The surface covered by this antibody Fv was a patch of helices and adjoining loops, with both charged and nonpolar side chains, on a DJ-1/PfpI family protein from Neorhizobium. All structures and binding outcomes here were computed, and none was measured.

Target sequence: MVNPDKLRLDPKALALVRGYVAAGKPVASICHGPRLLVEADVLPGRRATAWYSIRTDLKNVGATIVDEEVVLDGNIITSRMPSDLPAFNRAIVAALRTERKGTTSRRVLQKEVA

Starting Fv: VH: EVQLVESGGGLVQPGGSLRLSCAASGFTFSYNYMSWVRQAPGKGLEWVSVIFSNGNTKYADSVKGRFTISRHNSKNTLYLQMNSLRAEDTAVYYCARGYSLFDVWGQGTTVTVSS VL: DIVMTQSPSFLSASVGDRVTITCRASQGGSYYTLAWYQQKPGKAPKLLIYAADYLQSGVPSRFSGSGSGTEFTLTISSLQPEDFATYYCQQRDKSLRLTFGQGTKLEIK

Modelled complex:
């Protein structure tokens, strides 16, 4: 796991995530994708989940780790693994449908490392 | 377009109280962490407090028990209630969006605690 | 608690110089939220670098950050007149509290 620290995240992706969270737009991430949320510093004080191998990284930046197939905390949606995709996708669709007073974009940021 | 405007600063005697406000615009306030950061005259930056999007709070040890951060989401307003003020609380108080990454700052409001 | 110590506290340099400012944390660890700020007199601070080495949008490419663990650096590759300011590093500790370095005042010769 120390060697994955060489995986520098795209600065444009980090800026986009930070912008989406700040604007209240839905941000969804699954498996190793929540690493992007760690780097964007949008997880302090939030409930979240991820692939088991990166959960300590989330905890270290102040997230409360939840071992569930989908975790919603405001506009942030996280899941653990590919078998969680049905629940993950339902949460995304629900988030898009509740965007309705013109405050939520139809776009949802998704990050997934299969 | 994204803007933070602080108000409520002024001169107060030691032991007194003061309430700061910060009006936010140009972003969805309720989804964002909000912080107060202060700077004493001629000194560096000091983080004071954060309120998370879920309403949970954290304080610097120097203000814990005396200051209360709060927010009113429908008014897009952040507050800092300061009680039992001391001379060392004299500073410019900045409202900032975020917690570990302060990407938007207000221009600050000055609090002077003096006899 | 964590103490963030910057060196130097004061720096005088010429336009075109390469400038390096160091920030050391009293406690080790991997913190993705190490940030650098620029503050000009009478102004609020401005975010330059986040996550130790990512450049904030709109910040000139002459600014860069590096480091990990307990030691971090901010580099200005070719100093410009508008870079005259005070620079602060900032990190979050394990108790979720934030600490700024004491600042580095950069003056242009």
């Amino acid at each position: 796991m120390v060697n994955p620290d060489k995986l520098r995240l795209d600065p444009k992706a980090l800026a986009l995530v930070r912008g989406y969270v700040a604007a209240g737009k839905p941000v969804a991430s699954i498996c190793h994708g929540p690493r992007l949320l760690v780097e964007a510093d949008v997880l302090p004080g939030r409930r979240a989940t991820a692939w088991y191998s990166i959960r300590t990284d989330l905890k270290n930046v102040g997230a409360t780790i939840v071992d569930e197939e989908v975790v919603l905390d405001g506009n942030i949606i996280t899941s653990r693994m590919p078998s969680d995709l049905p629940a993950f996708n339902r949460a995304i669709v629900a988030a898009l449908r509740t965007e309705r007073k013109g405050t939520t974009s139809r776009r949802v940021l998704q990050k997934e490392v299969a | 377009e994204v803007q933070l405007v602080e108000s409520g600063g002024g001169l107060v005697q030691p032991g007194g109280s003061l309430r700061l406000s910060c009006a936010a615009s140009g972003f969805t306030f309720s989804y964002n962490y909000m912080s107060w950061v202060r700077q004493a005259p001629g000194k560096g930056l000091e983080w004071v407090s954060v309120i998370f999007s879920n309403g949970n709070t954290k304080y610097a040890d120097s203000v814990k028990g005396r200051f209360t951060i709060s927010r009113h989401n429908s008014k897009n307003t952040l507050y800092l209630q300061m009680n039992s003020l001391r001379a060392e609380d004299t500073a410019v108080y900045y409202c900032a969006r975020g917690y570990s990454l302060f990407d938007v700052w207000g221009q600050g409001t000055t609090v002077t605690v003096s006899s | 608690d964590i103490v963030m110590t910057q060196s130097p506290s004061f720096l005088s340099a010429s336009v075109g110089d390469r400038v390096t400012i160091t920030c050391r944390a009293s406690q080790g660890g991997s913190y993705y939220t190490l940030a650098w700020y620029q503050q000009k007199p009478g102004k609020a601070p401005k975010l330059l670098i986040y996550a130790a080495d990512y450049l904030q949008s709109g910040v000139p490419s002459r600014f860069s950050g590096s480091g990990s663990g307990t030691e971090f650096t901010l580099t200005i590759s070719s100093l410009q007149p508008e870079d005259f300011a005070t620079y602060y590093c900032q990190q979050r500790d394990k108790s979720l509290r934030l600490t700024f370095g004491q600042g580095t005042k950069l003056e242009i010769k």

Binder residues are marked HC (heavy chain) or LC (light chain), and unmarked residues belong to the target. Numbering runs sequentially along each chain and follows no antibody scheme.

Following HC Ser53→Pro, in CDR-H2, predicted affinity increased greatly over the starting design, which could not be placed on the target with confidence. The proline made no lasting contact, so contacts did not explain the gain. Its ring may have stiffened the loop in a useful shape. The edit was carried forward.

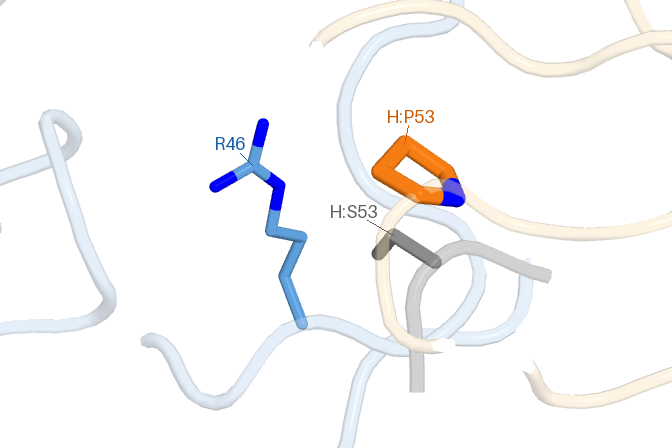
HC Ser53→Pro near target Arg46, with the old side chain gray, the new one orange and the target blue. The close-ups each come from a single predicted structure, whose polar contacts are dashed; some don't hold up in repeat predictions, and the text doesn't count them.

The next variant combined HC Tyr33→Lys in CDR-H1 with LC Tyr32→Leu in CDR-L1, and modelled affinity fell sharply. The HC tyrosine had rested on Pro44 and hydrogen-bonded to its backbone, while the LC tyrosine had lain against Val38, Asp57 and Val61. Without the two rings, no reliable binding pose emerged. Their effects could not be separated, and both edits were dropped.

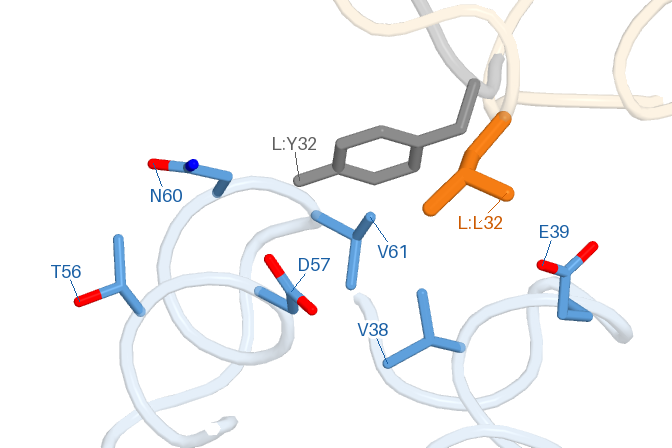
LC Tyr32→Leu among target Val38, Glu39, Asp57, Asn60 and Val61.

With HC Phe52→Trp, in CDR-H2, the Fv was predicted to bind far worse than the best design so far. Phenylalanine had covered Pro44 and Gly45, whereas the tryptophan variant could not be positioned reliably. The larger indole may not have fitted so close to the target's backbone. Phenylalanine stayed.

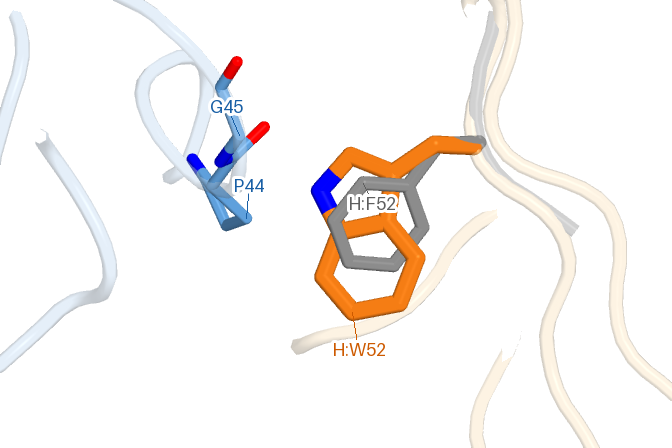
HC Phe52→Trp laid onto the earlier design's pose, beside target Pro44 and Gly45.

The computed verdict on HC Thr28→Ala, in CDR-H1, was far better. Threonine had only grazed Ala22 and Ala23. Alanine settled against Ala23, and its backbone hydrogen-bonded to that of Ala22, suggesting that a smaller side chain let the main chains approach. HC Tyr31 moved from Ala23 to Asn75, and LC Tyr31 reached Asn3. The edit was kept.

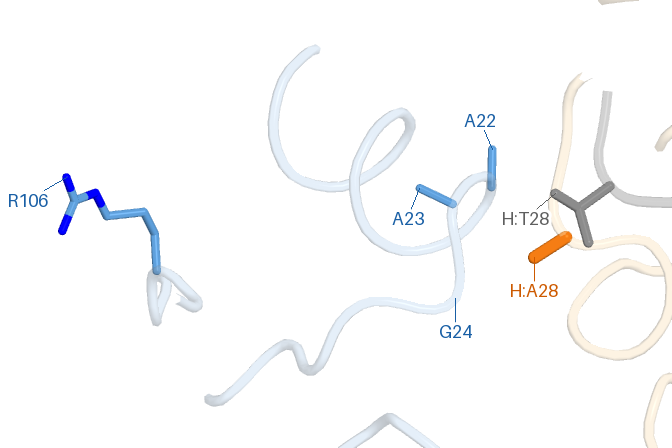
HC Thr28→Ala with target Ala22, Ala23, Gly24 and Arg106.

After LC Thr33→Lys in CDR-L1 and LC Gln56→Glu in CDR-L2, expected affinity increased. The threonine had lacked a stable partner, but lysine formed a salt bridge with Glu39. Glutamate turned a hydrogen bond to Arg18 into another salt bridge. HC Leu101 gained contact with Ala40, while LC Tyr31 left Asn3 and Lys6 and LC Tyr32 left Val38. Charge matching probably helped, though neither edit could be credited alone. Both joined the best design so far.

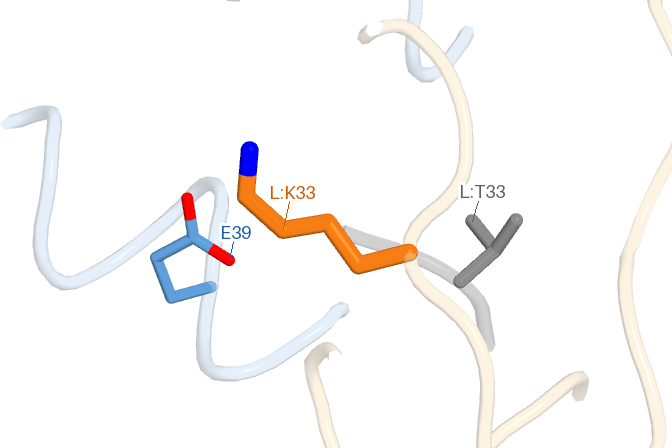
LC Thr33→Lys beside target Glu39.

HC Tyr33→Gln modified CDR-H1, and predicted affinity fell. Tyrosine had by now been lying against both Val42 and Pro44 and hydrogen-bonding to the backbone of each. Glutamine preserved only the interactions with Pro44. New contacts from HC Tyr31 and HC Pro53 to Arg46 apparently did not compensate, and tyrosine was retained.

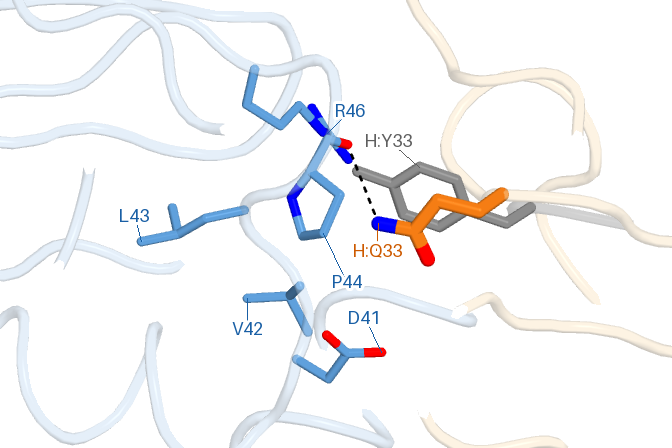
HC Tyr33→Gln by the target loop around Val42 and Pro44.

With HC Phe102→Met, in CDR-H3, the Fv was expected to bind about equally well. Neither side chain consistently touched the target, which may be why one hydrophobic residue could replace the other. A hydrogen bond from HC Ser100 to Asp41 disappeared at no evident cost. The edit was not adopted.

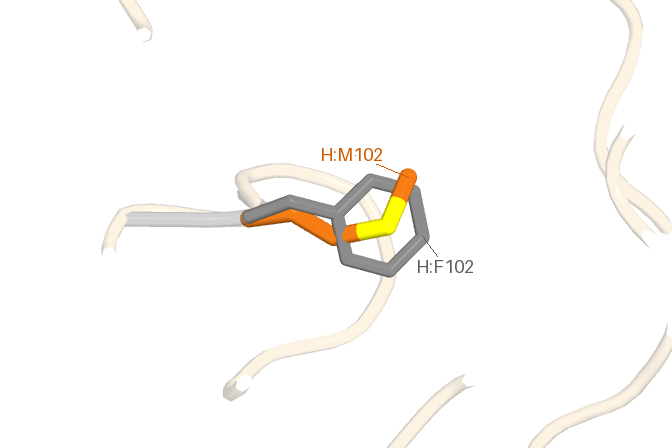
HC Phe102→Met, with no target residue close enough to be drawn.

For HC Arg97→Pro in CDR-H3 together with LC Arg92→Gly in CDR-L3, the prediction was, in a word, worse. The HC arginine had merely brushed Ala22, but the LC arginine had made a salt bridge with Asp41 and a hydrogen bond to the Val61 backbone. Neither replacement engaged the target. The lost charge pair was a plausible cause, although proline or glycine could also have disturbed its own loop. Both edits were discarded.

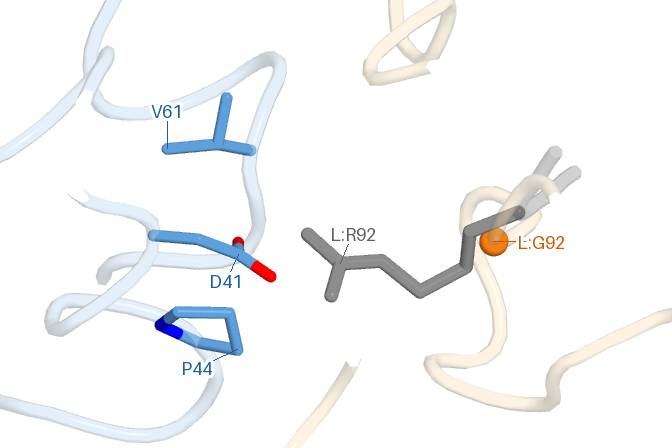
LC Arg92→Gly with target Asp41, Pro44 and Val61.

Following HC Tyr99→Ile, in CDR-H3, modelled affinity was roughly maintained. Isoleucine leaned on Pro44 as tyrosine had, so this contact seemed not to need an aromatic ring. Elsewhere, HC Leu101 exchanged its Ala40 contact for a backbone hydrogen bond to Asp41, LC Leu96 reached Pro44, and LC Tyr54 left Pro11. With no clear gain, tyrosine stayed.

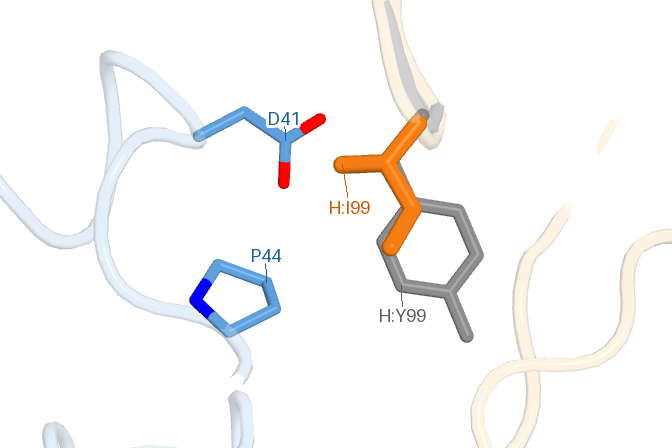
HC Tyr99→Ile near target Asp41 and Pro44.

HC Ser100→Ala altered the neighboring position, and computed affinity held about steady. Serine had hydrogen-bonded to Asp41 through both backbone and side chain. Alanine kept the backbone bond and sat against the aspartate, which suggested that the hydroxyl was dispensable. The best design so far was unchanged.

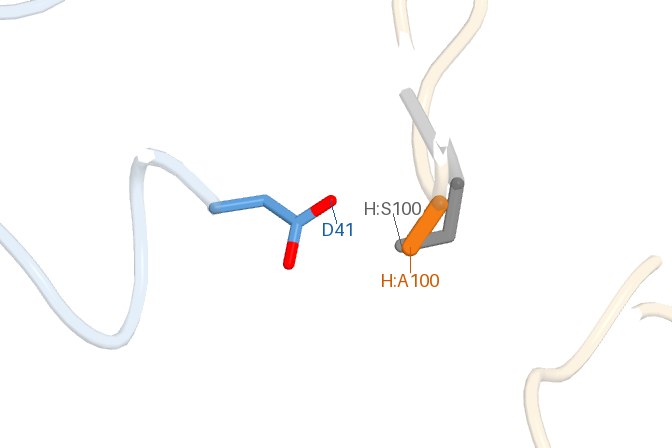
HC Ser100→Ala beside target Asp41.

When HC Ser100→Arg was made instead, the Fv was predicted to bind worse. Arginine formed a salt bridge with Asp41, touched Pro44 and Val61, and hydrogen-bonded to the Val61 backbone. However, the backbone bond to Asp41 shared by serine and alanine was gone, and LC Arg92 lost its own bond to Val61. The long cation may have competed for a site already served by an arginine. The edit was rejected.

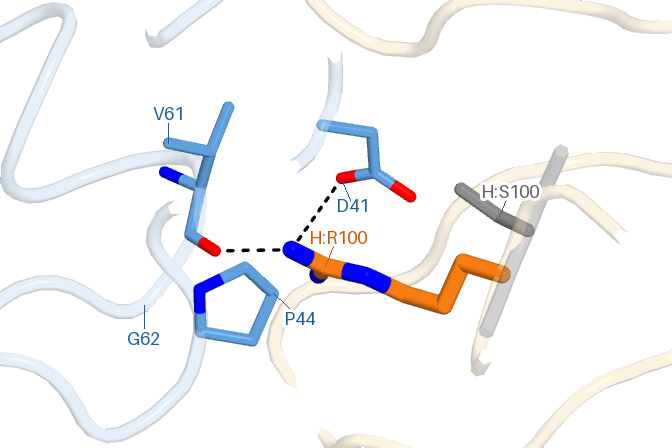
HC Ser100→Arg with target Asp41, Pro44, Val61 and Gly62.

LC Glu56→Tyr, in CDR-L2, came out worse in the predictions. Glutamate had paired with Arg18, whereas tyrosine found no regular partner. The framework residue LC Tyr50 also lost contact with Arg18, although HC Asp103 gained packing there. A neutral ring appeared to be a poor substitute for a carboxylate facing this positive charge, and glutamate was kept.

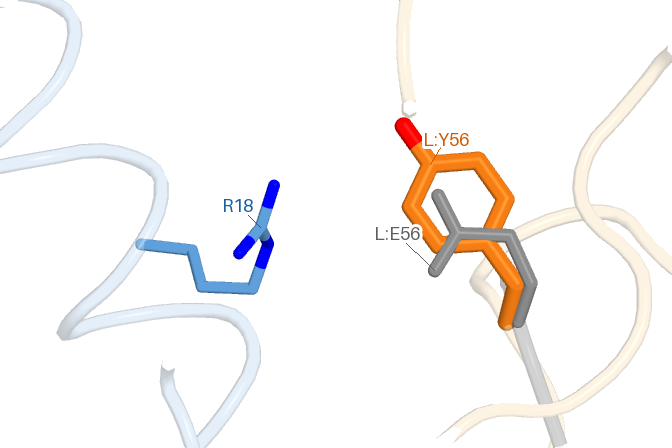
LC Glu56→Tyr near target Arg18.

After HC Leu101→Val, in CDR-H3, expected affinity decreased relative to the best design so far. Leucine had nestled against Arg18, Ala40 and Asp41. Valine, a carbon shorter and branched nearer the backbone, only skimmed Arg18 and Asp41, and probably lacked the reach to fill the space. It was not taken forward.

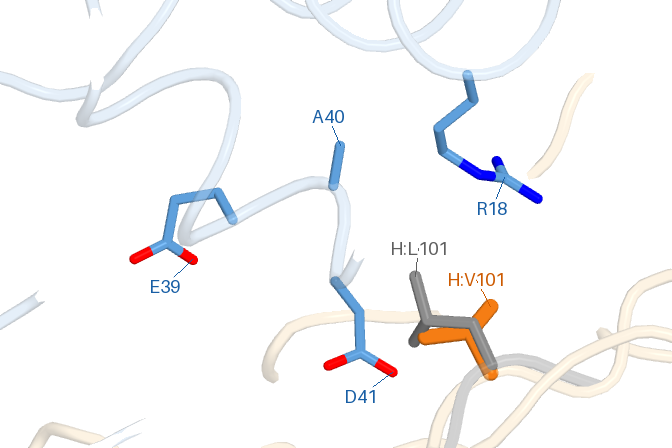
HC Leu101→Val among target Arg18, Glu39, Ala40 and Asp41.

HC Leu101→Trp enlarged the same side chain, and modelled affinity fell. Tryptophan still met Ala40 and Asp41 but lost Arg18, and LC Tyr54 no longer packed against Leu9. Taken with the valine variant, this suggested that shape and contact with Arg18 mattered more than bulk. Leucine remained.

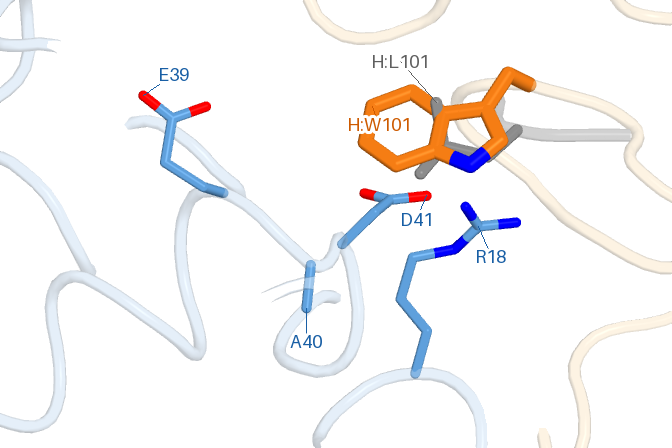
HC Leu101→Trp among target Arg18, Glu39, Ala40 and Asp41.

With HC Tyr33→Phe, the Fv was predicted to bind far worse. Removing just the hydroxyl eliminated the hydrogen bonds to the Val42 and Pro44 backbone, and the ring lay against Gly45 and Arg46 instead. HC Phe52 came off Pro44, HC Ser100 lost its backbone bond to Asp41, and HC Leu101 left Ala40. Since glutamine had kept some hydrogen bonding and cost less, the polar group seemed to hold this region in register. The edit was dropped.

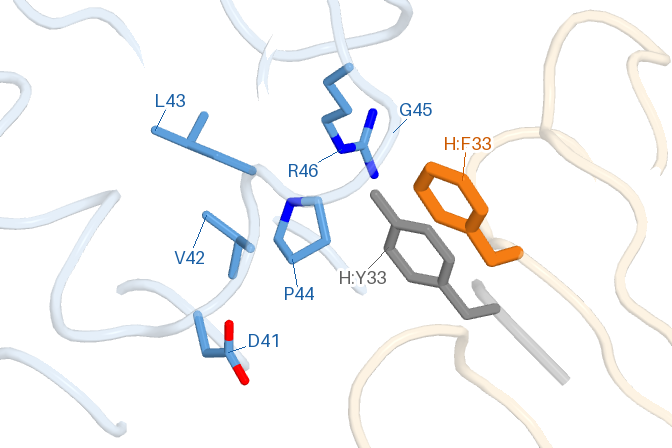
HC Tyr33→Phe along the target loop from Asp41 to Arg46.

For HC Tyr33→Gly combined with HC Tyr99→Lys, the computed verdict was far worse. Glycine kept none of the CDR-H1 tyrosine's contacts. Lysine maintained the CDR-H3 contact with Pro44, and also reached Val42 and bonded to its backbone, but HC Ser100 lost its backbone bond to Asp41. The other HC Tyr33 variants made glycine the likelier cause, though lysine was never tested alone. Neither edit was kept.

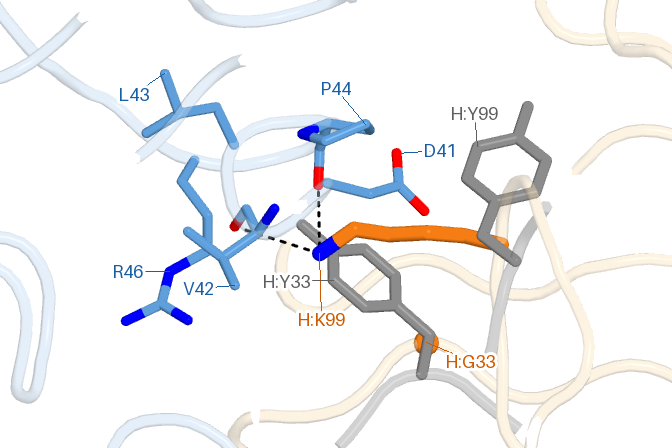
HC Tyr33→Gly and HC Tyr99→Lys near target Asp41, Val42, Pro44 and Arg46.

Following LC Asp53→Asn, in CDR-L2, predicted affinity was essentially maintained. The backbone hydrogen bond to Arg8 persisted, and a side-chain hydrogen bond replaced the salt bridge. A neutral polar partner therefore seemed sufficient for this arginine. Aspartate was left in place.

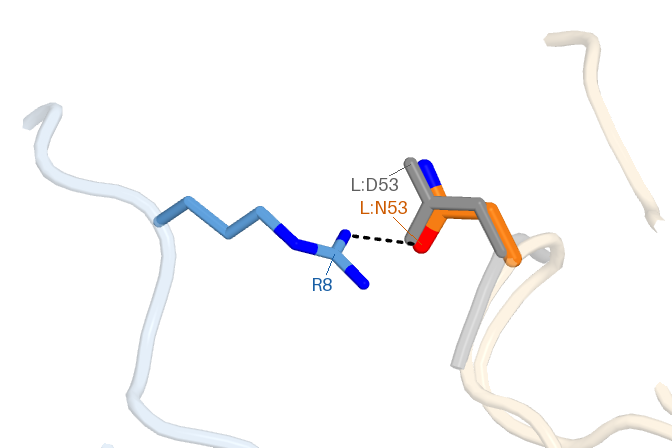
LC Asp53→Asn beside target Arg8.

The best design overall carried HC Thr28→Ala, HC Ser53→Pro, LC Thr33→Lys and LC Gln56→Glu. It had a confidently modelled interface and was predicted to bind far better than the start.

Final Fv: VH: EVQLVESGGGLVQPGGSLRLSCAASGFAFSYNYMSWVRQAPGKGLEWVSVIFPNGNTKYADSVKGRFTISRHNSKNTLYLQMNSLRAEDTAVYYCARGYSLFDVWGQGTTVTVSS VL: DIVMTQSPSFLSASVGDRVTITCRASQGGSYYKLAWYQQKPGKAPKLLIYAADYLESGVPSRFSGSGSGTEFTLTISSLQPEDFATYYCQQRDKSLRLTFGQGTKLEIK

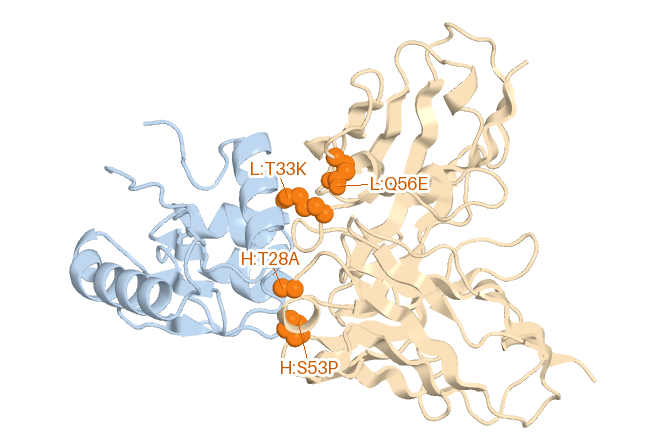
The whole final complex, with the target pale blue, the binder pale orange and side chains that differ from the start as orange spheres.

The predictions favored a binder that gripped the target loop from Asp41 to Gly45. That meant tyrosine at HC 33 to hydrogen-bond to the backbone, phenylalanine at HC 52 over Pro44 and Gly45, a small residue at HC 100, and leucine at HC 101 spanning Arg18, Ala40 and Asp41. Alanine at HC 28, close against the helix bearing Ala22, and proline at HC 53, apparently acting indirectly, brought the largest predicted gains.

Around this core they favored complementary charges, most clearly glutamate at LC 56, which shared Arg18 with HC Asp103. Lysine at LC 33 facing Glu39 and arginine at LC 92 facing Asp41 fitted the pattern, although each was changed only in a pair. Isoleucine at HC 99, alanine at HC 100, methionine at HC 102 and asparagine at LC 53 were tolerated. The changes to avoid were removing the HC Tyr33 hydroxyl, placing tryptophan at HC 52 or arginine at HC 100, shrinking or enlarging HC Leu101, and exchanging LC Glu56 for tyrosine.